# Mutating a minibinder against the lipoprotein Blc

The target is the outer membrane lipoprotein Blc from a Coxiellaceae bacterium.

Target sequence: MIHCWVKRLVYCCLLSLCFSVLASQNTLPLVASNVDLERYMGAWYEVASFPNFFQRGCRCSQAHYQLDGQYVRVLNQCYTGKHNQLKRAKAKAWQAKGALSSQLKIQFFWPFRADYWILYVSPNYQEAIVGSPSRRYLWFLSRTKKISRKRYQHLVSIAERQGYDVKKLHITDQNCQHSQ

The site lies mostly on loops, which carry target residues N52, F53, F54, R56, F109 through R113, S134, R136 and Y137. Strands contribute K87, K105 and D115. The binder is a helical, 94-residue minibinder that initially has no reliable placement on Blc.

Starting binder: MYFEAIFVLKMFLVILKVVELAAKGDFSDETIEKIFSEFAKVAGKKLSPKEYPAAVAQFLYLAEFLKEFPEDAEEVKATFEESYEEYKEELEEE

Co-folded model of the target and the binder:
Amino acid sequence: MIHCWVKRLVYCCLLSLCFSVLASQNTLPLVASNVDLERYMGAWYEVASFPNFFQRGCRCSQAHYQLDGQYVRVLNQCYTGKHNQLKRAKAKAWQAKGALSSQLKIQFFWPFRADYWILYVSPNYQEAIVGSPSRRYLWFLSRTKKISRKRYQHLVSIAERQGYDVKKLHITDQNCQHSQ
Amino acid sequence: MYFEAIFVLKMFLVILKVVELAAKGDFSDETIEKIFSEFAKVAGKKLSPKEYPAAVAQFLYLAEFLKEFPEDAEEVKATFEESYEEYKEELEEE
Repeated sequence: MIHCWVKRLVYCCLLSLCFSVLASQNTLPLVASNVDLERYMGAWYEVASFPNFFQRGCRCSQAHYQLDGQYVRVLNQCYTGKHNQLKRAKAKAWQAKGALSSQLKIQFFWPFRADYWILYVSPNYQEAIVGSPSRRYLWFLSRTKKISRKRYQHLVSIAERQGYDVKKLHITDQNCQHSQ
Repeated sequence: MYFEAIFVLKMFLVILKVVELAAKGDFSDETIEKIFSEFAKVAGKKLSPKEYPAAVAQFLYLAEFLKEFPEDAEEVKATFEESYEEYKEELEEE
């Protein structure tokens, strides 16, 4: 009898704690203010990310952004498989009506859209954090294939303060040999 | 503009149905025909899978992916649901 009573109490307490954690994670993440999209353009290497289905098997992930009128042309690429096969994906992105320059929509094929939120960009535009509003996705981006441990930990602290589960981060393998 | 938006919303619901069926691991030619029957209701006309090779290719890609990686089914579904809800909210703001 005592064991059954105690087990019911424990389940109620655990359930209450779970609801509190879920409620605190329902607020939207804060984004970078005043992002200069012209400076943001160019190449970005992925340093770390949350595992996701559309990058399964990817190594040496990188993105290339170019302004094209009111749109951003997006080219994502990585290497997959035993033979390091190049995989490319093209998209367009744009600043949604009434949104900050840090809050883009990205579309790989119609009618699907995703949110591309720039949570942080370093003052010299060398490092960035991109996430989804739901916090399901997170990327650490850099102009270089590697960043120092101190810089990495700085990005981790920023993402954690925005409510991302940083324990889900995987370091991206940027050690791919290719002729160009 | 208003008719195009309603058509897009209905297409999202059809695609969410594809993800749901593919996540169960039971995705066949019969399933594709069912999806196109639902799509025909949205379009207000009879539709054949042979007339829409890009849509069939997308459905087959999702089915093959989820057959190989069934553990990703919740993530795939959630991603498309987020896209649907976002688009629906944009229409309500206009």

All structures and binding outcomes here are computational estimates, and none has been measured.

## Design 1: D72->Y/Y87->F

What D72->Y/Y87->F does, basically, is reduce predicted binding. Both mutations lie in binder helix 4, where one removes a negative charge and the other a hydroxyl. The binder's position is uncertain before and after, so contacts cannot explain the decline. The starting sequence stays.

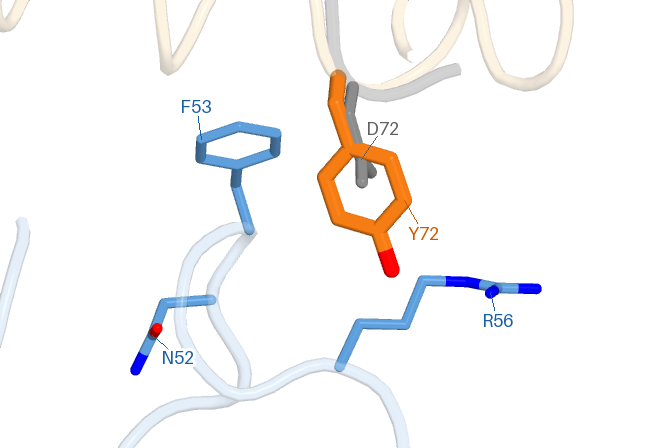
Binder mutation D72->Y near target N52, F53 and R56, with the old side chain gray, the new one orange and target residues blue. Dashes in these pictures mark polar contacts in a single prediction; the text counts only contacts that most of the models share.

## Design 2: Q58->T/F69->Y

Computationally, the binder carrying Q58->T/F69->Y binds far more favorably than the best design so far. A credible complex now appears. T58, in helix 3, rests against target F109 and hydrogen-bonds to the backbone of target W110, while the binder's loop residue Y69 lies against target R56.

Threonine offers a methyl and a hydroxyl on a short side chain, which plausibly suits an aromatic loop with exposed backbone. Neither mutation is isolated, and both carry forward.

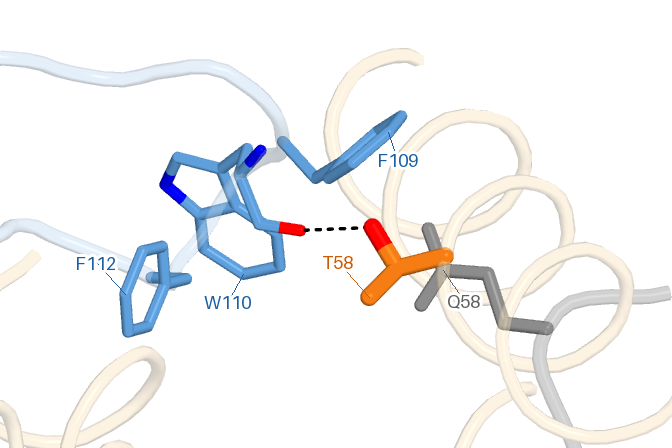
Binder mutation Q58->T with target F109, W110 and F112.

## Design 3: V8->I/F27->L/F65->H

As modelled, the V8->I/F27->L/F65->H variant may well bind much more tightly than the best design so far. In helix 1, V8 touches target W110 and P111, whereas I8 keeps P111. In helix 3, H65 meets target F53 as F65 does. Loop position 27 makes no lasting contact with either side chain.

Elsewhere, binder F12 and I15 now reach target F112, and binder Y61 reaches target F53. Fuller burial of these rings may explain the gain, though no single mutation can claim it. All three carry forward.

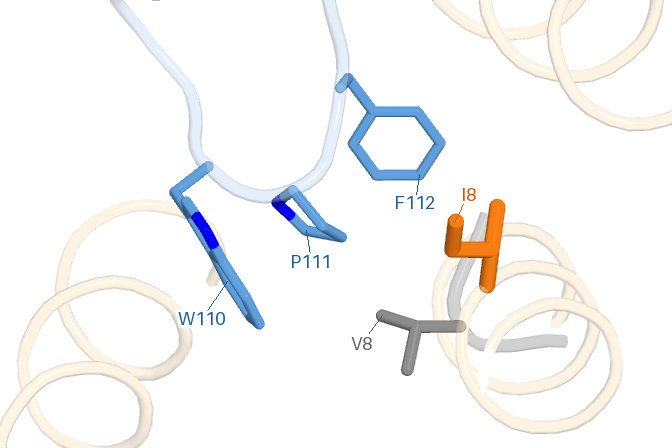
Binder mutation V8->I with target W110, P111 and F112.

## Design 4: V18->I/E33->Q/T79->F

What V18->I/E33->Q/T79->F does is leave predicted binding about as it was. Positions 18 and 33, in helices 1 and 2, remain without steady contacts. In helix 4, T79 hydrogen-bonds to target Y137, while F79 instead nestles among target F53, F54, F109, A114 and Y137. The added nonpolar contact may simply offset the lost bond. The mutations are not kept.

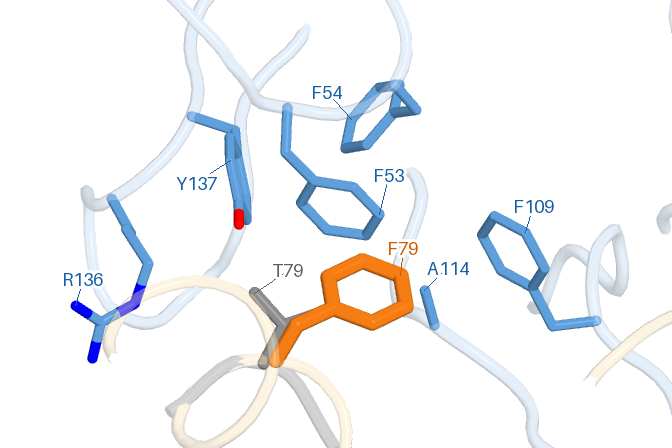
Binder mutation T79->F with target F53, F54, F109, A114, R136 and Y137.

## Design 5: L47->G/H65->Y/S83->N

Computationally, the binder carrying L47->G/H65->Y/S83->N compares unfavorably with the best design so far. Glycine at loop position 47 gives up leucine's contact with target W110. Y65 stays on target F53, bonds to its backbone, and both touches and hydrogen-bonds to target R56. N83, in helix 4, preserves serine's contact with target F112 and its bond to the R113 backbone.

Helix 1 contacts shift from target F112 toward W110 and P111, and binder A54 leaves W110. The lost packing may outweigh the new bonds. The set is dropped.

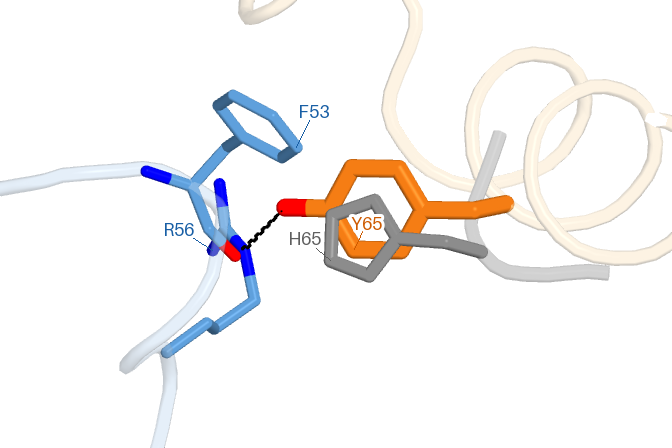
Binder mutation H65->Y with target F53 and R56.

## Design 6: M11->F/T58->H

The M11->F/T58->H variant is expected to bind less tightly than the best design so far. F11, in helix 1, covers target P111 and F112 as methionine does. H58 touches target F109 and F112 but lacks threonine's bond to the W110 backbone. Binder A54 also loses target W110, and binder Y61 loses target F53 and F109, suggesting that added bulk displaces helix 3. Neither mutation is kept.

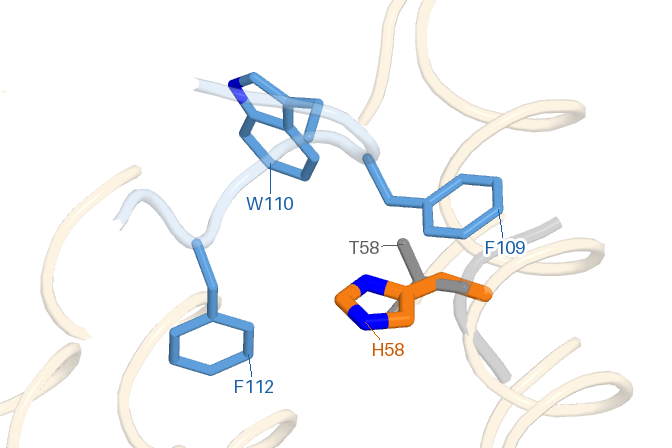
Binder mutation T58->H with target F109, W110 and F112.

## Design 7: F12->V/Y69->E

What F12->V/Y69->E does is sharply reduce predicted binding. Unlike F12, the small V12 in helix 1 fails to reach target F112. E69 still lies against target R56, but binder E71 loses its salt bridge to that arginine, and binder Y61 leaves target F53. Placing another acid beside a positive charge thus need not add a salt bridge. The pair is discarded.

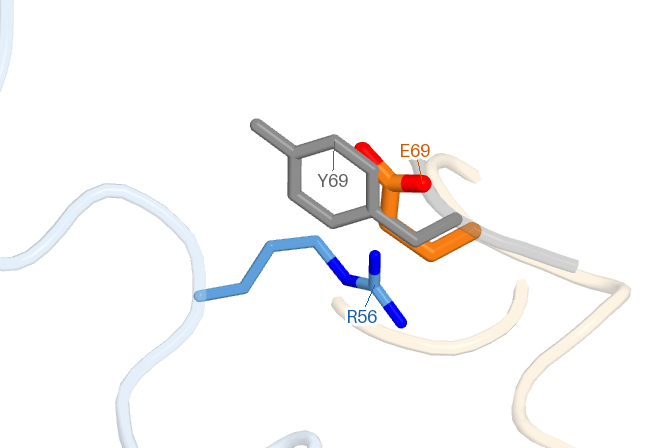
Binder mutation Y69->E with target R56.

## Design 8: M11->L/A55->Q/S83->P

Computationally, the binder carrying M11->L/A55->Q/S83->P binds far less favorably than the best design so far. L11 loses methionine's hold on target P111 and F112. Q55, in helix 3, trades packing against target W110 for a bond to its backbone. Binder L47, E51 and A54 also leave W110, although I8 gains it.

P83 touches target R113 but forfeits serine's backbone bond there and its contact with target F112. Proline cannot donate that bond and may also distort helix 4. None is retained.

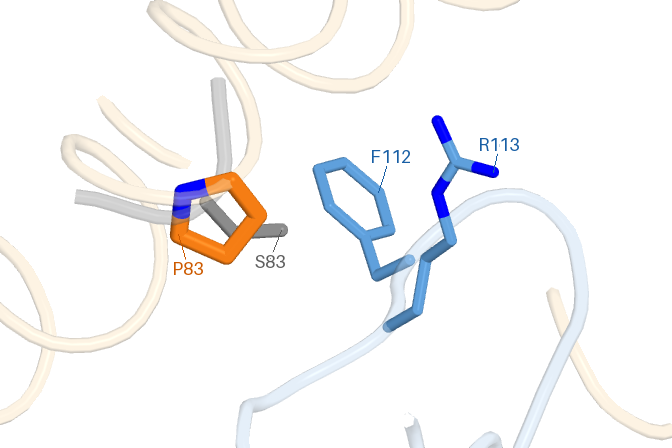
Binder mutation S83->P with target F112 and R113.

## Design 9: H65->Y/Y69->N

As modelled, the H65->Y/Y69->N variant may well bind much less tightly than the best design so far. Y65 still meets target F53, but N69 loses target R56. Binder Y61 and L62 come off F53, and binder F80 comes off target F109. A larger ring at 65 could be unsettling the surrounding fit. Both mutations are dropped.

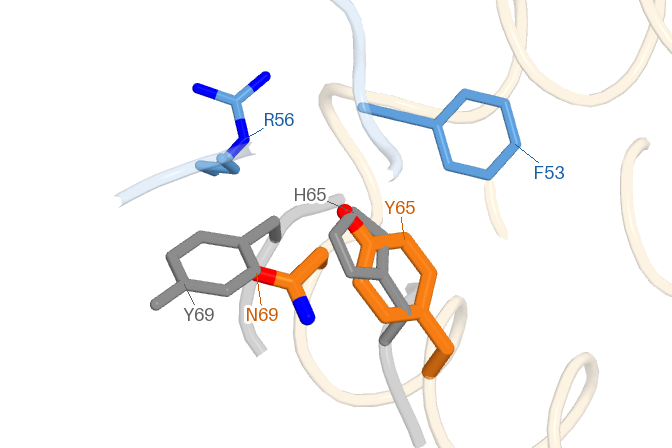
Binder mutations H65->Y/Y69->N with target F53 and R56.

## Design 10: A54->L/Y69->N

Basically, A54->L/Y69->N leaves predicted binding unchanged. L54, in helix 3, touches target W110 as alanine does. This time N69 stays against target R56 and adds a hydrogen bond. Tyrosine therefore seems replaceable at 69, which casts suspicion on H65->Y in design 9, although A54->L could be compensating here. The best design so far stands.

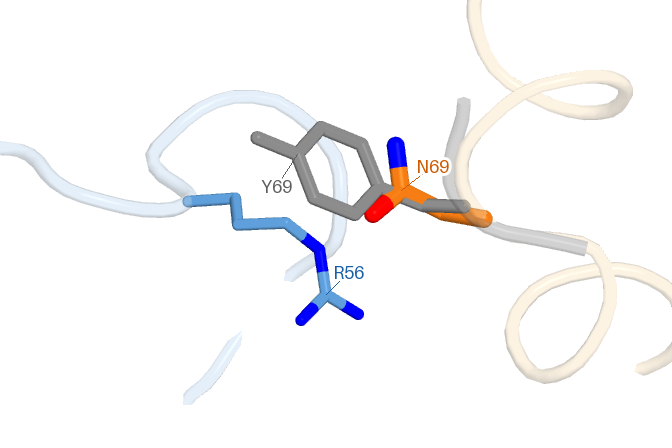
Binder mutation Y69->N with target R56.

## Design 11: F12->V/H65->W/Y69->W

Computationally, the binder carrying F12->V/H65->W/Y69->W compares very unfavorably with the best design so far. Each position keeps its target partner: V12 touches F112, W69 touches R56, and W65 touches F53 while adding R56. The losses fall elsewhere, as binder Y61 and L62 leave target F53 and binder F80 leaves target F109. This repeats design 9 and again suggests too much bulk at 65. The set is rejected.

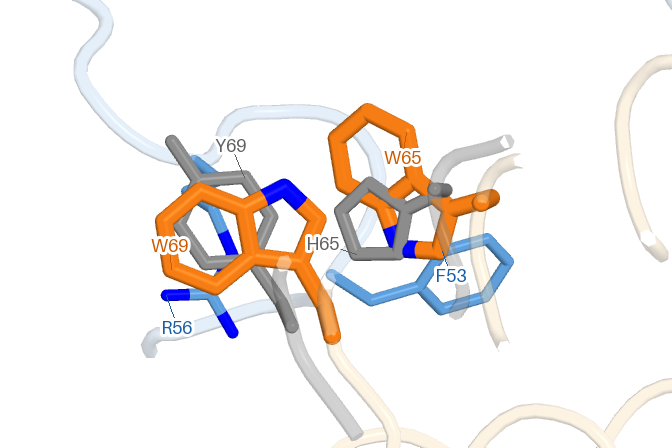
Binder mutations H65->W/Y69->W with target F53 and R56.

## Design 12: F12->L/E51->Q

The F12->L/E51->Q variant is predicted to bind more tightly than the best design so far. L12 keeps the contact with target F112, and Q51, in helix 3, keeps the one with target W110. These unchanged partners do not explain the gain. Leucine may fit more easily, or a neutral amide may cost less to bury than a carboxylate. Both carry forward.

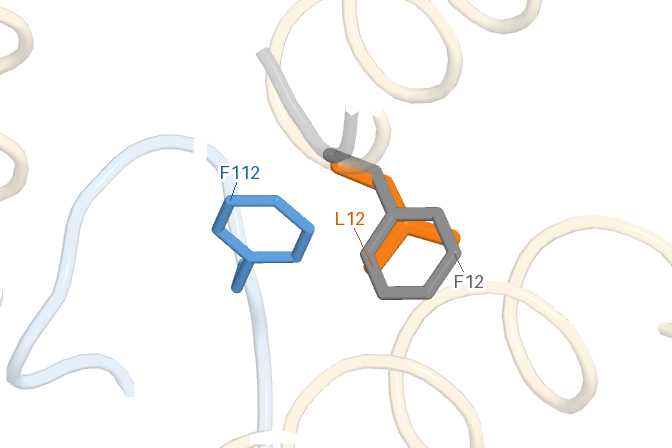
Binder mutation F12->L with target F112.

## Design 13: A54->R/E75->D/E90->M

What A54->R/E75->D/E90->M does is weaken predicted binding. R54 stays on target W110 and adds a hydrogen bond to target Q107. In helix 4, the shorter D75 keeps its packing and backbone bond with target F53 but loses target N52 and Y137. M90, in the same helix, gives up salt bridges to target K105 and R113.

New contacts elsewhere, including a bond from binder Y87 to target R113, apparently do not repay the lost reach and charge. The mutations are not kept.

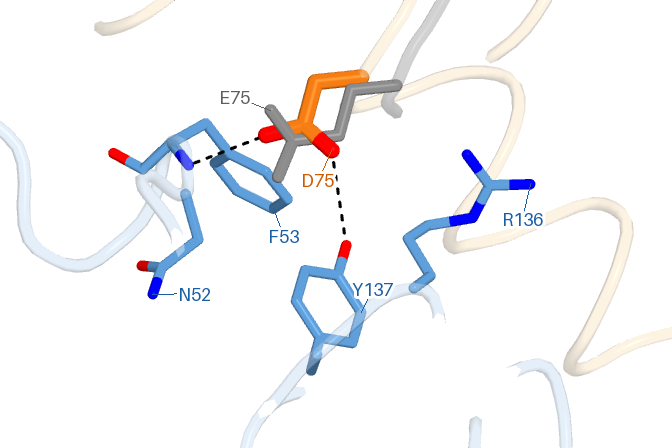
Binder mutation E75->D with target N52, F53, R136 and Y137.

## Design 14: T58->H/E82->D

Computationally, the binder carrying T58->H/E82->D binds far less favorably than the best design so far. H58 again touches target F109 and F112 without bonding to the W110 backbone, and binder A54 and Y61 lose the same partners as in design 6. In helix 4, D82 loses glutamate's hydrogen bond to target S134, probably because it is shorter. Binder Y87 gains a bond to the target P111 backbone, but the pair is dropped.

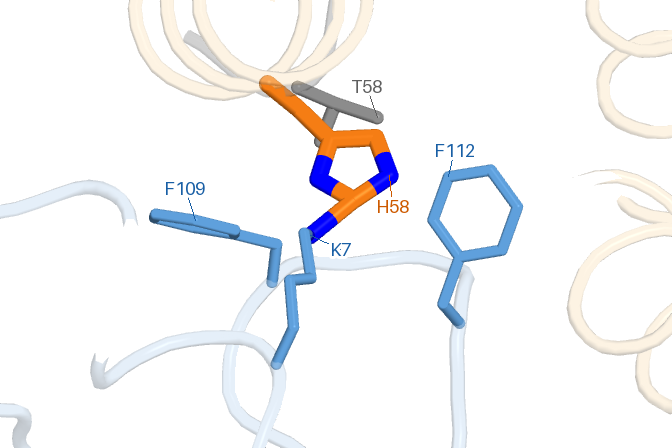
Binder mutation T58->H with target K7, F109 and F112, the old binder overlaid on the new pose.

## Design 15: T58->H/T79->F

As modelled, the T58->H/T79->F variant may well bind less tightly than the best design so far. H58 stays on target F109, but its backbone bond moves from target W110 to F108. F79 exchanges the bond to target Y137 for packing against F53, A114 and Y137.

Binder A54 and A55 leave target W110, and binder Y61 leaves target F53 while gaining a bond to target K87. Since T79->F is tolerated in design 4, histidine is the likelier cause. Neither is kept.

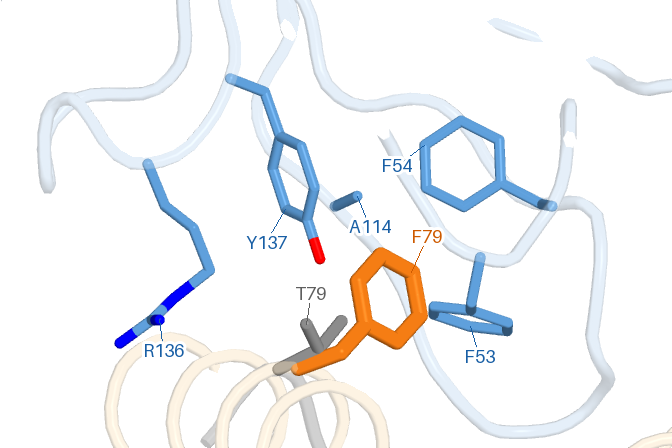
Binder mutation T79->F with target F53, F54, A114, R136 and Y137.

## V8->I/F12->L/F27->L/E51->Q/Q58->T/F65->H/F69->Y

Design 12 is the best overall, with a confidently modelled interface and far better predicted binding than the start.

Final binder: MYFEAIFILKMLLVILKVVELAAKGDLSDETIEKIFSEFAKVAGKKLSPKQYPAAVATFLYLAEHLKEYPEDAEEVKATFEESYEEYKEELEEE

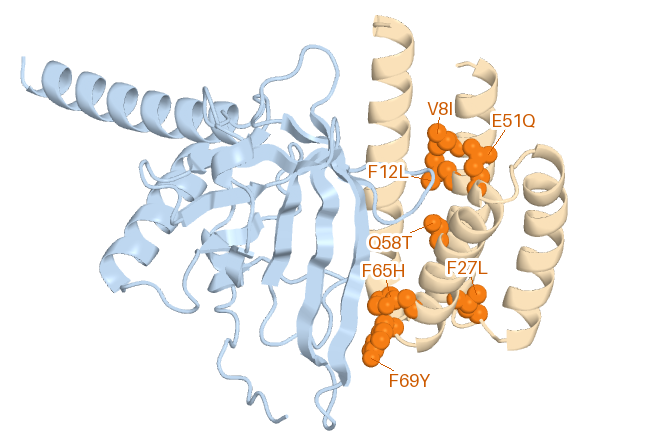
The final complex, with the target pale blue, the binder pale orange and side chains that differ from the start as orange spheres.

## What Blc wants from a binder

The predictions favor close, largely nonpolar cover of the target loop from F109 to F112. Binder F7, I8, M11, L12 and I15 supply it from helix 1, helped by F80, while L47, Q51, A54 and A55 surround target W110. The small hydroxyl side chains of binder T58 and S83 bond to the target backbone. Target F53 is enclosed by binder Y61, L62, V76 and a compact H65.

Around this core, the predictions favor acids with enough reach: binder E71 and D72 at target R56, E75 at Y137, E82 at S134, and E90 at K105 and R113. Binder positions 54, 69 and 79 appear to allow some variation.

They disfavor designs with histidine at 58, tyrosine or tryptophan at 65, valine at 12, glycine at 47, proline at 83, or shortened or neutralized acids along helix 4. Because every mutation arrives with others, these preferences are inferences, firmest where they recur, at binder positions 12, 58 and 65.